An antibody against this site on the Chloroflexota anti-sigma factor antagonist had to deal with two kinds of chemistry at once. Arginines and acidic side chains, which are costly to strip of water without a polar partner, lay beside leucines and other groups that favor burial. Every structure and every effect on binding described here came from computation, and none was measured in the laboratory.

Target sequence: MAESIVNIEVEDLKRVELVKVNGRIDSSNAAEFDNVLKEVVGRKHNVVLEMSGVDYISSAGLRAMIALLRECKKHKGNVRLANPSERVVEVLALAGLDSLFDVYDSEAAAVGSF

Starting antibody Fv: VH: QVQLQESGPGLVKPSETLSLTCTVSGFSMDDYDVHWVRQAPGKGLEWLGVILDVEFPAYNTPFTSRLTISVDTSKNQFSLKLSSVTAADTAVYYCARDNHDDLGHWGQGTLVTVSS VL: EIVLTQSPDFQSVTPKEKVTITCRASQMGNLYFHWYQQKPDQSPKLLIKHTSTLASGIPSRFSGSGSGTDFTLTINSLEAEDAATYYCQQQYAVPLTFGQGTKLEIK

The predicted pose of the binder on its target:
């Protein structure tokens, strides 16, 4: 049994939605993750995913991120990643997704990019 | 019932392109990714790659220059093409559904022999 | 790439005995670690997912455990039908990798 510990915090800033994720995004919580992202994109189309606490992401988690990006781009917005782990960056690169998401070394830099 | 079935020619000549399809039923291709795995005779399992969200392929490093994984959603099919094959590519080829963190459903596999 | 090393490569076992197969990962792993059974001329069958969860329809004589880099598959009372090759597999990193396999035969 995977330890289904994920914490998702959303902060609604002036120009962006900031989503902080900690833990593992797996089959036990991928639907919750997707639902949070859908709600976020309903408010704003500039989103920062703060991922310093993410140590695993399933294919369903990656699909949720792609869906978020598509919806943001449809409305001339974007998704920025802040502090993804080396493991997460490696997964994105191997899946060819690294060209789709701009990655930032800090939450402040990602938010400031908007 | 989740089902996956591989099909394609059993014999391919060296230097040609190996071409396989995986026909799926019992689930939506929009909800689950399908991986390709092969097994040379008498050997272990080797992951080849996946196509994420029917759009974004990820390939195991030795295959990046030769492997193409694609999808036809209108036919419920995933496809694999491996170019410039040699005898080392002789294997049973499987497709397997990713249940969002495990490979829980496998096709029966199809043997492809690379021989003159 | 994460290399999975199984031990032993081969074991001949008497029915009713307990069998332990180990798998060591070259990097720290997490819960997304699985075990498969493969009988001759068959596709792999998921036995244990997420380190210790039995897959649907798998007898309770099978169990899994582990953490970090060391993972174990246990068959508590071996039956003749358990003669097969067993593979560990990690899915916490891309590329996905499998152990080299452990073949069990019945004495």
């Amino acid at each position: 049994m995977a330890e289904s510990i994920v914490n998702i915090e959303v902060e609604d800033l002036k120009r962006v939605e900031l989503v902080k994720v900690n833990g593992r995004i797996d089959s036990s919580n991928a639907a919750e993750f997707d639902n949070v992202l859908k709600e976020v994109v309903g408010r704003k189309h500039n989103v920062v995913l703060e991922m310093s606490g993410v140590d695993y992401i399933s294919s369903a988690g990656l699909r949720a991120m792609i869906a978020l990006l598509r919806e943001c781009k449809k409305h001339k917005g974007n998704v920025r990643l802040a502090n993804p782990s080396e493991r997460v960056v490696e997964v994105l690169a191997l899946a060819g997704l690294d060209s789709l998401f701009d990655v930032y070394d800090s939450e402040a830099a990602a938010v400031g990019s908007f | 019932q989740v089902q996956l079935q591989e099909s394609g020619p059993g014999l391919v000549k060296p230097s040609e392109t190996l071409s396989l399809t995986c026909t799926v039923s019992g689930f939506s291709m929009d909800d689950y990714d399908v991986h390709w795995v092969r097994q040379a005779p008498g050997k272990g399992l080797e992951w080849l790659g996946v196509i994420l969200d029917v759009e974004f392929p990820a390939y195991n490093t030795p295959f990046t220059s030769r492997l193409t994984i694609s999808v036809d959603t209108s036919k419920n099919q995933f496809s694999l093409k491996l170019s410039s094959v040699t005898a080392a590519d002789t294997a049973v080829y499987y497709c397997a559904r990713d249940n969002h963190d495990d490979l829980g459903h496998w096709g029966q596999g199809t043997l492809v022999t690379v021989s003159s | 790439e994460i290399v999975l090393t199984q031990s032993p490569d081969f074991q001949s076992v008497t029915p009713k005995e307990k069998v332990t197969i180990t798998c060591r990962a070259s990097q720290m792993g997490n819960l997304y670690f699985h075990w498969y059974q493969q009988k001759p001329d068959q596709s792999p069958k998921l036995l244990i997912k997420h380190t210790s969860t039995l897959a649907s329809g798998i007898p309770s004589r099978f169990s899994g455990s582990g953490s970090g880099t060391d993972f174990t598959l246990t068959i508590n009372s071996l039956e003749a039908e358990d003669a097969a090759t067993y593979y560990c597999q990690q899915q916490y990193a891309v590329p996905l990798t499998f152990g080299q396999g452990t073949k069990l035969e019945i004495k």

Numbering is sequential along each chain. Antibody residues carry VH or VL, and unprefixed residues belong to the target. Each candidate was made from, and compared with, the baseline, meaning the best design up to that point.

## Candidate 1: VL 32 and 50

VL Y32→K + VL H50→F was predicted to bind worse than the start. The tyrosine had hydrogen-bonded to D26 and rested against D26 and Y56, while the histidine touched M1. Lysine might have paired with D26, but the candidate could not be placed reliably, and neither mutation could be blamed separately.

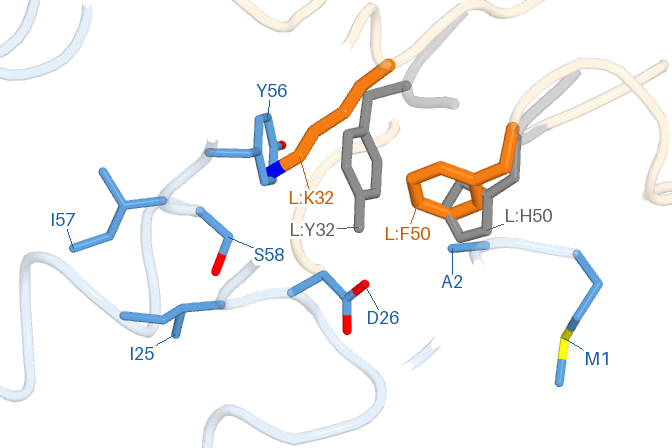
VL Y32→K + VL H50→F overlaid on the baseline pose, with old side chains gray, new ones orange, and target residues including M1, D26 and Y56 blue. Dashes in these pictures mark polar contacts in a single prediction; the text follows the consensus of the predictions, so the two can differ.

## Candidate 2: VH 53 and VL 50

With VH D53→W + VL H50→I, the modelled interaction got weaker. The aspartate had formed salt bridges with R63 and R70, which tryptophan cannot make. That loss was a plausible cause, although the new pose was uncertain and the histidine beside M1 had also gone.

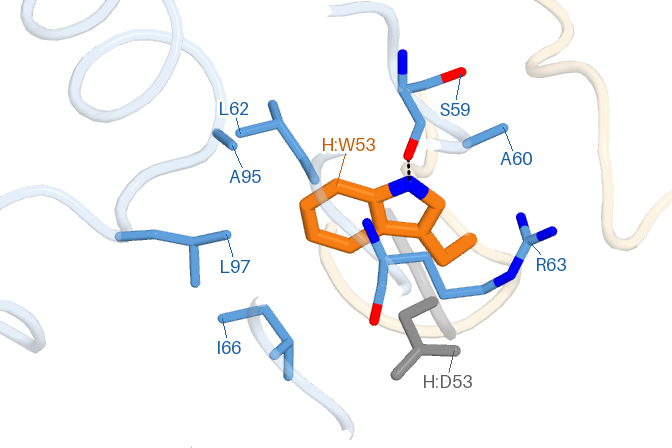
VH D53→W with target residues including L62, R63 and I66.

## Candidate 3: VL 32

VL Y32→P gave a poorer predicted binder, leaving the start as the baseline. Proline lacks both the hydroxyl and the aromatic ring that tyrosine had offered D26 and Y56. Those contacts probably suffered, but no dependable structure emerged to confirm it.

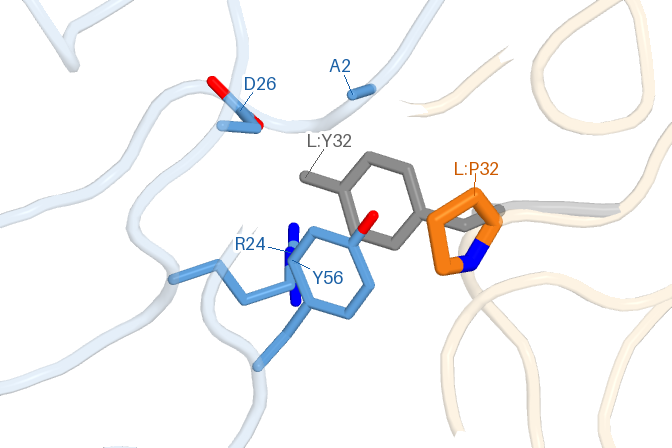
VL Y32→P overlaid on the baseline pose near R24, D26 and Y56.

## Candidate 4: VH 33 and VL 92

VH D33→L + VL Y92→M was predicted to bind better and became the baseline. Leucine lay against S59 and R63 without the aspartate's hydrogen bond or salt bridge, and methionine kept the tyrosine's contacts with Y56 and R87. Nearby, VH D53 traded R63 for I66, while VH L52 gained contact with I66 and a backbone hydrogen bond to R63. Either mutation could have carried the gain.

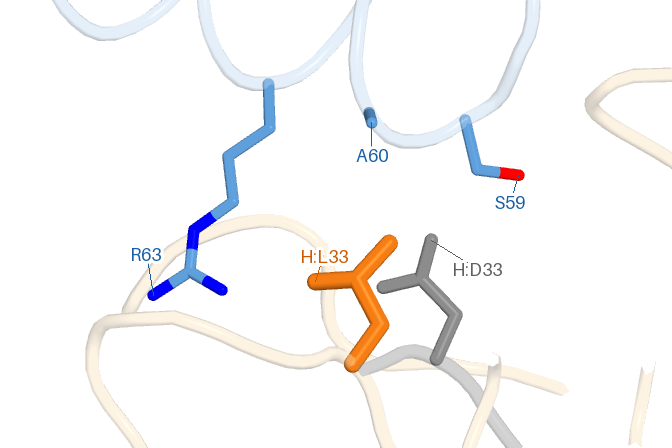
VH D33→L with S59, A60 and R63.

## Candidate 5: VL 32 and 95

The modelled interaction got much stronger with VL Y32→P + VL P95→R, and both were carried forward. The new proline kept contact with Y56 but gave up the tyrosine's hydrogen bonds to R24 and D26. Arginine touched L94, as its predecessor had. VL L31 now met Y56, and VL M92 reached E90 and L94, although some contacts disappeared, including the VL Q91 backbone hydrogen bond to Y56.

Moving prolines alters backbone freedom, so the two loops may have settled differently. Since VL Y32→P alone had hurt the starting design, its effect may have depended on the surrounding residues, or been outweighed here.

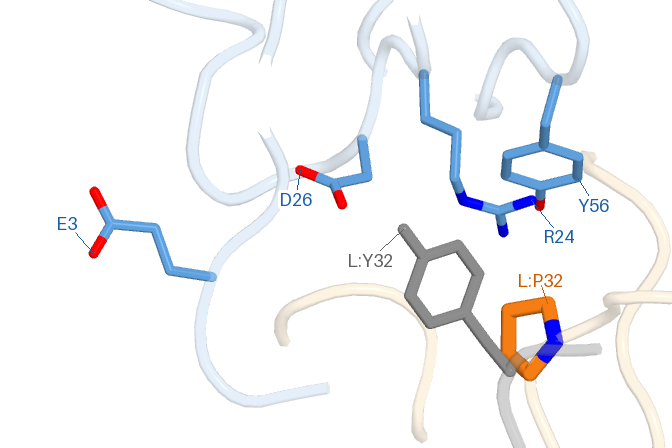
VL Y32→P with E3, R24, D26 and Y56.

## Candidate 6: VH 56 and VL 92

VH F56→Y + VL M92→Y left predicted binding about the same, and the baseline stood. Either ring at VH 56 lay against I66, L97 and L100. Tyrosine at VL 92 retained the methionine's neighbors, adding contact with Y56 and a hydrogen bond to E90, yet the pair brought no net benefit.

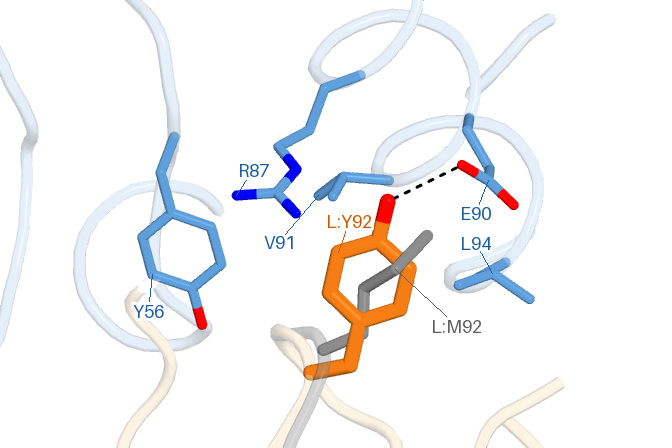
VL M92→Y with Y56, R87, E90, V91 and L94.

## Candidate 7: VL 50 and 94

VL H50→V + VL V94→M made a far poorer predicted binder. Neither residue at VL 50 held a lasting target contact, and methionine touched A95 just as valine had. Elsewhere, backbone hydrogen bonds from VH D30 to R63 and from VL A93 to Y56 were lost. The fit may have shifted across both chains, though the local contacts did not show why.

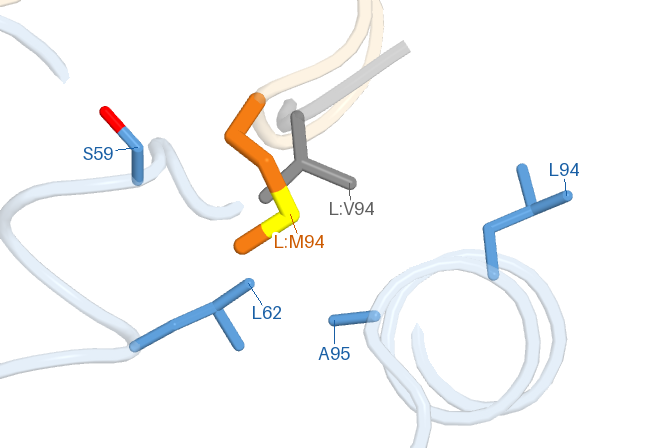
VL V94→M with S59, L62, L94 and A95.

## Candidate 8: VH 101

VH D101→F was predicted to bind much worse. The aspartate had only grazed D26, S27, Y56, S58 and S59, and the mutant had no trustworthy pose. A bulky nonpolar ring probably suited this polar patch badly, however light the original contacts looked.

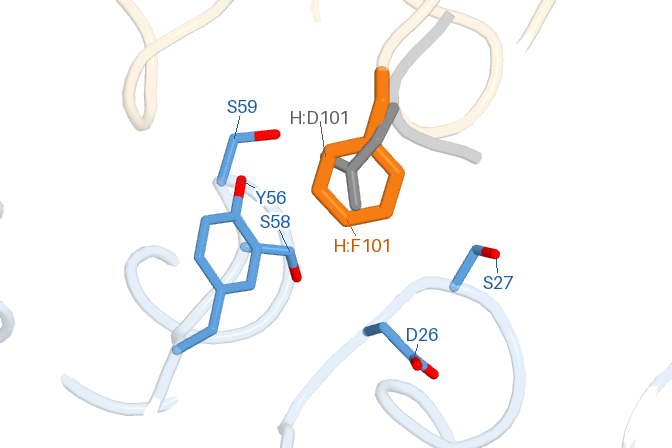
VH D101→F with D26, S27, Y56, S58 and S59.

## Candidate 9: VH 53

VH D53→F weakened the modelled interaction. The salt bridge to R70 gave way to a ring lying across R63, I66, A67 and R70. VH H100 gained contact with A60, but VH L33 lost R63, and VH L52 lost both I66 and its hydrogen bond to R63. Broader packing apparently could not repay the lost charge and disturbed neighbors, consistent with candidate 2.

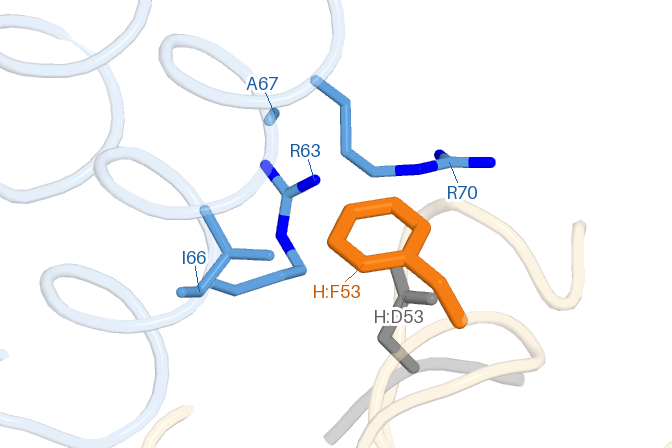
VH D53→F with R63, I66, A67 and R70.

## Candidate 10: VH 31 and VL 29

Predicted binding hardly moved with VH D31→T + VL G29→Q, so neither was kept. Threonine, like aspartate, merely brushed R63. Glutamine formed hydrogen bonds with R87, which glycine had scarcely touched, but such bonds may have done little more than replace those to water.

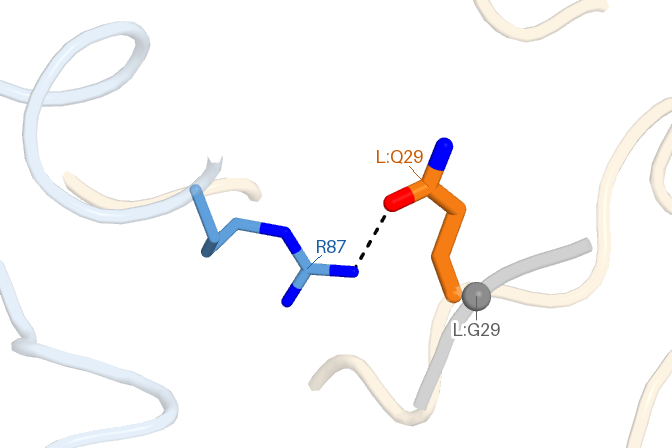
VL G29→Q with R87.

## Candidate 11: VL 94

A poorer predicted binder came from VL V94→L. Leucine kept the valine's contact with A95 and extended to S59 and L62, so missing contacts were not the explanation. Together with candidate 7, this suggested that compact, beta-branched valine fitted better than longer side chains.

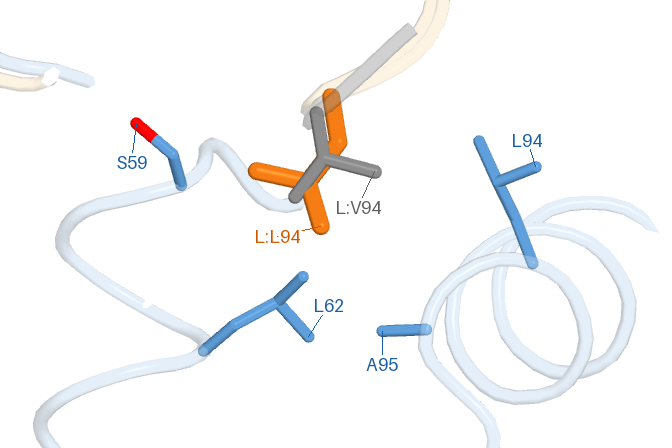
VL V94→L with the target's S59, L62, L94 and A95.

## Candidate 12: VH 101 and VL 93

The modelled interaction became far weaker with VH D101→L + VL A93→N. Alanine had nestled against S58 and V91, with a backbone hydrogen bond to Y56, and asparagine may have crowded that spot. Leucine again offered a nonpolar group to the patch around S27. With the pose unresolved, the two effects remained conjectural and inseparable.

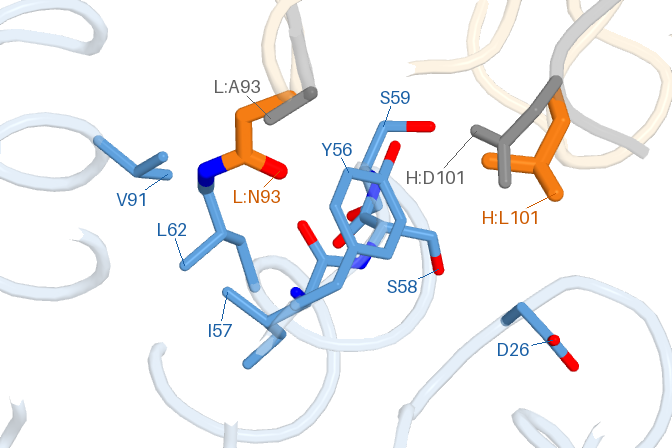
VH D101→L + VL A93→N with target residues including D26, Y56, S58 and V91.

## Candidate 13: VH 33

VH L33→D gave a better predicted binder and became the baseline. Restoring aspartate replaced leucine's packing against S59 and R63 with a salt bridge to R63, and VH D53 recovered its own bridge to that arginine. VH L52 gained L62 but lost its hydrogen bond to R63, and VH H100 left S27. Charge pairing seemed preferable here, hinting that candidate 4 had benefited from its VL mutation, although the background had since changed.

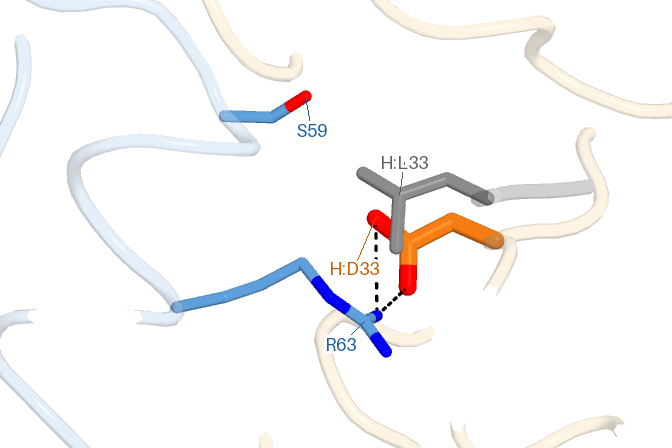
VH L33→D with S59 and R63.

## Candidate 14: VL 91

VL Q91→V was predicted to bind about as well as the baseline and was not retained. Both side chains only skimmed Y56. New contacts from VH D31 and VH D33 to R63 perhaps offset those lost between VH D101 and S27 and between VL A93 and S58.

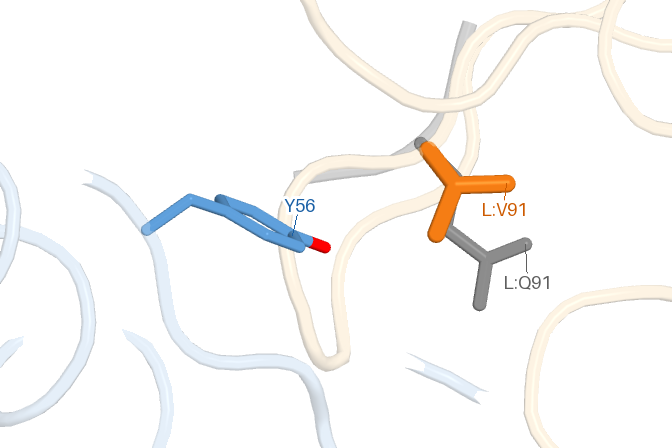
VL Q91→V with Y56.

## Candidate 15: VH 32

After VH Y32→M, the modelled interaction was essentially unchanged, and the baseline stayed. Each residue made only glancing contact with R63. The VH D101 hydrogen bond to S27 and the VL A93 contact with S58 again disappeared without evident cost.

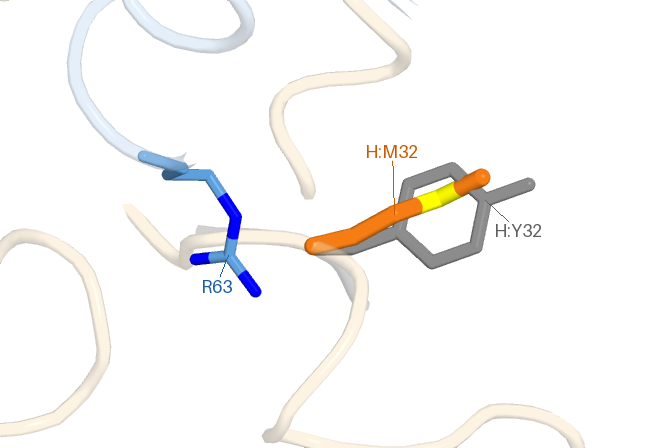
VH Y32→M with R63.

## What the predictions favored

Candidate 13 was the best overall, with a confidently modelled interface, and was predicted to bind far better than the start. It carried VL Y32→P + VL Y92→M + VL P95→R, with VH back at its starting sequence.

Final design: VH: QVQLQESGPGLVKPSETLSLTCTVSGFSMDDYDVHWVRQAPGKGLEWLGVILDVEFPAYNTPFTSRLTISVDTSKNQFSLKLSSVTAADTAVYYCARDNHDDLGHWGQGTLVTVSS VL: EIVLTQSPDFQSVTPKEKVTITCRASQMGNLPFHWYQQKPDQSPKLLIKHTSTLASGIPSRFSGSGSGTDFTLTINSLEAEDAATYYCQQQMAVRLTFGQGTKLEIK

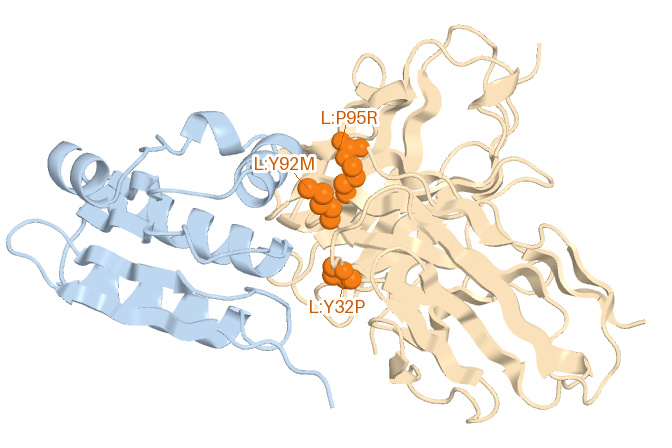
The final complex, with the target pale blue, the antibody pale orange, and side chains differing from the start as orange spheres.

On VH, the predictions favored acids facing the target's helical arginines: VH D33 and VH D53 at R63, and VH D53 and VH E55 at R70. Beside them, nonpolar VH L52 and aromatic VH F56 covered L62, I66, L97 and L100.

On VL, they favored VL P32 and VL R95 in combination, with VL L31 and VL P32 against Y56. Small VL A93 supplied a backbone hydrogen bond to Y56, while VL M92 and compact VL V94 lay along the helix bearing V91, L94 and A95. Tyrosine also appeared tolerable at VL 92.

The changes to avoid, by these predictions, were bulky nonpolar replacements for the aspartates at VH 33, VH 53 and especially VH 101, and longer side chains at VL 94. Matching charge and size was a better guide than adding contacts.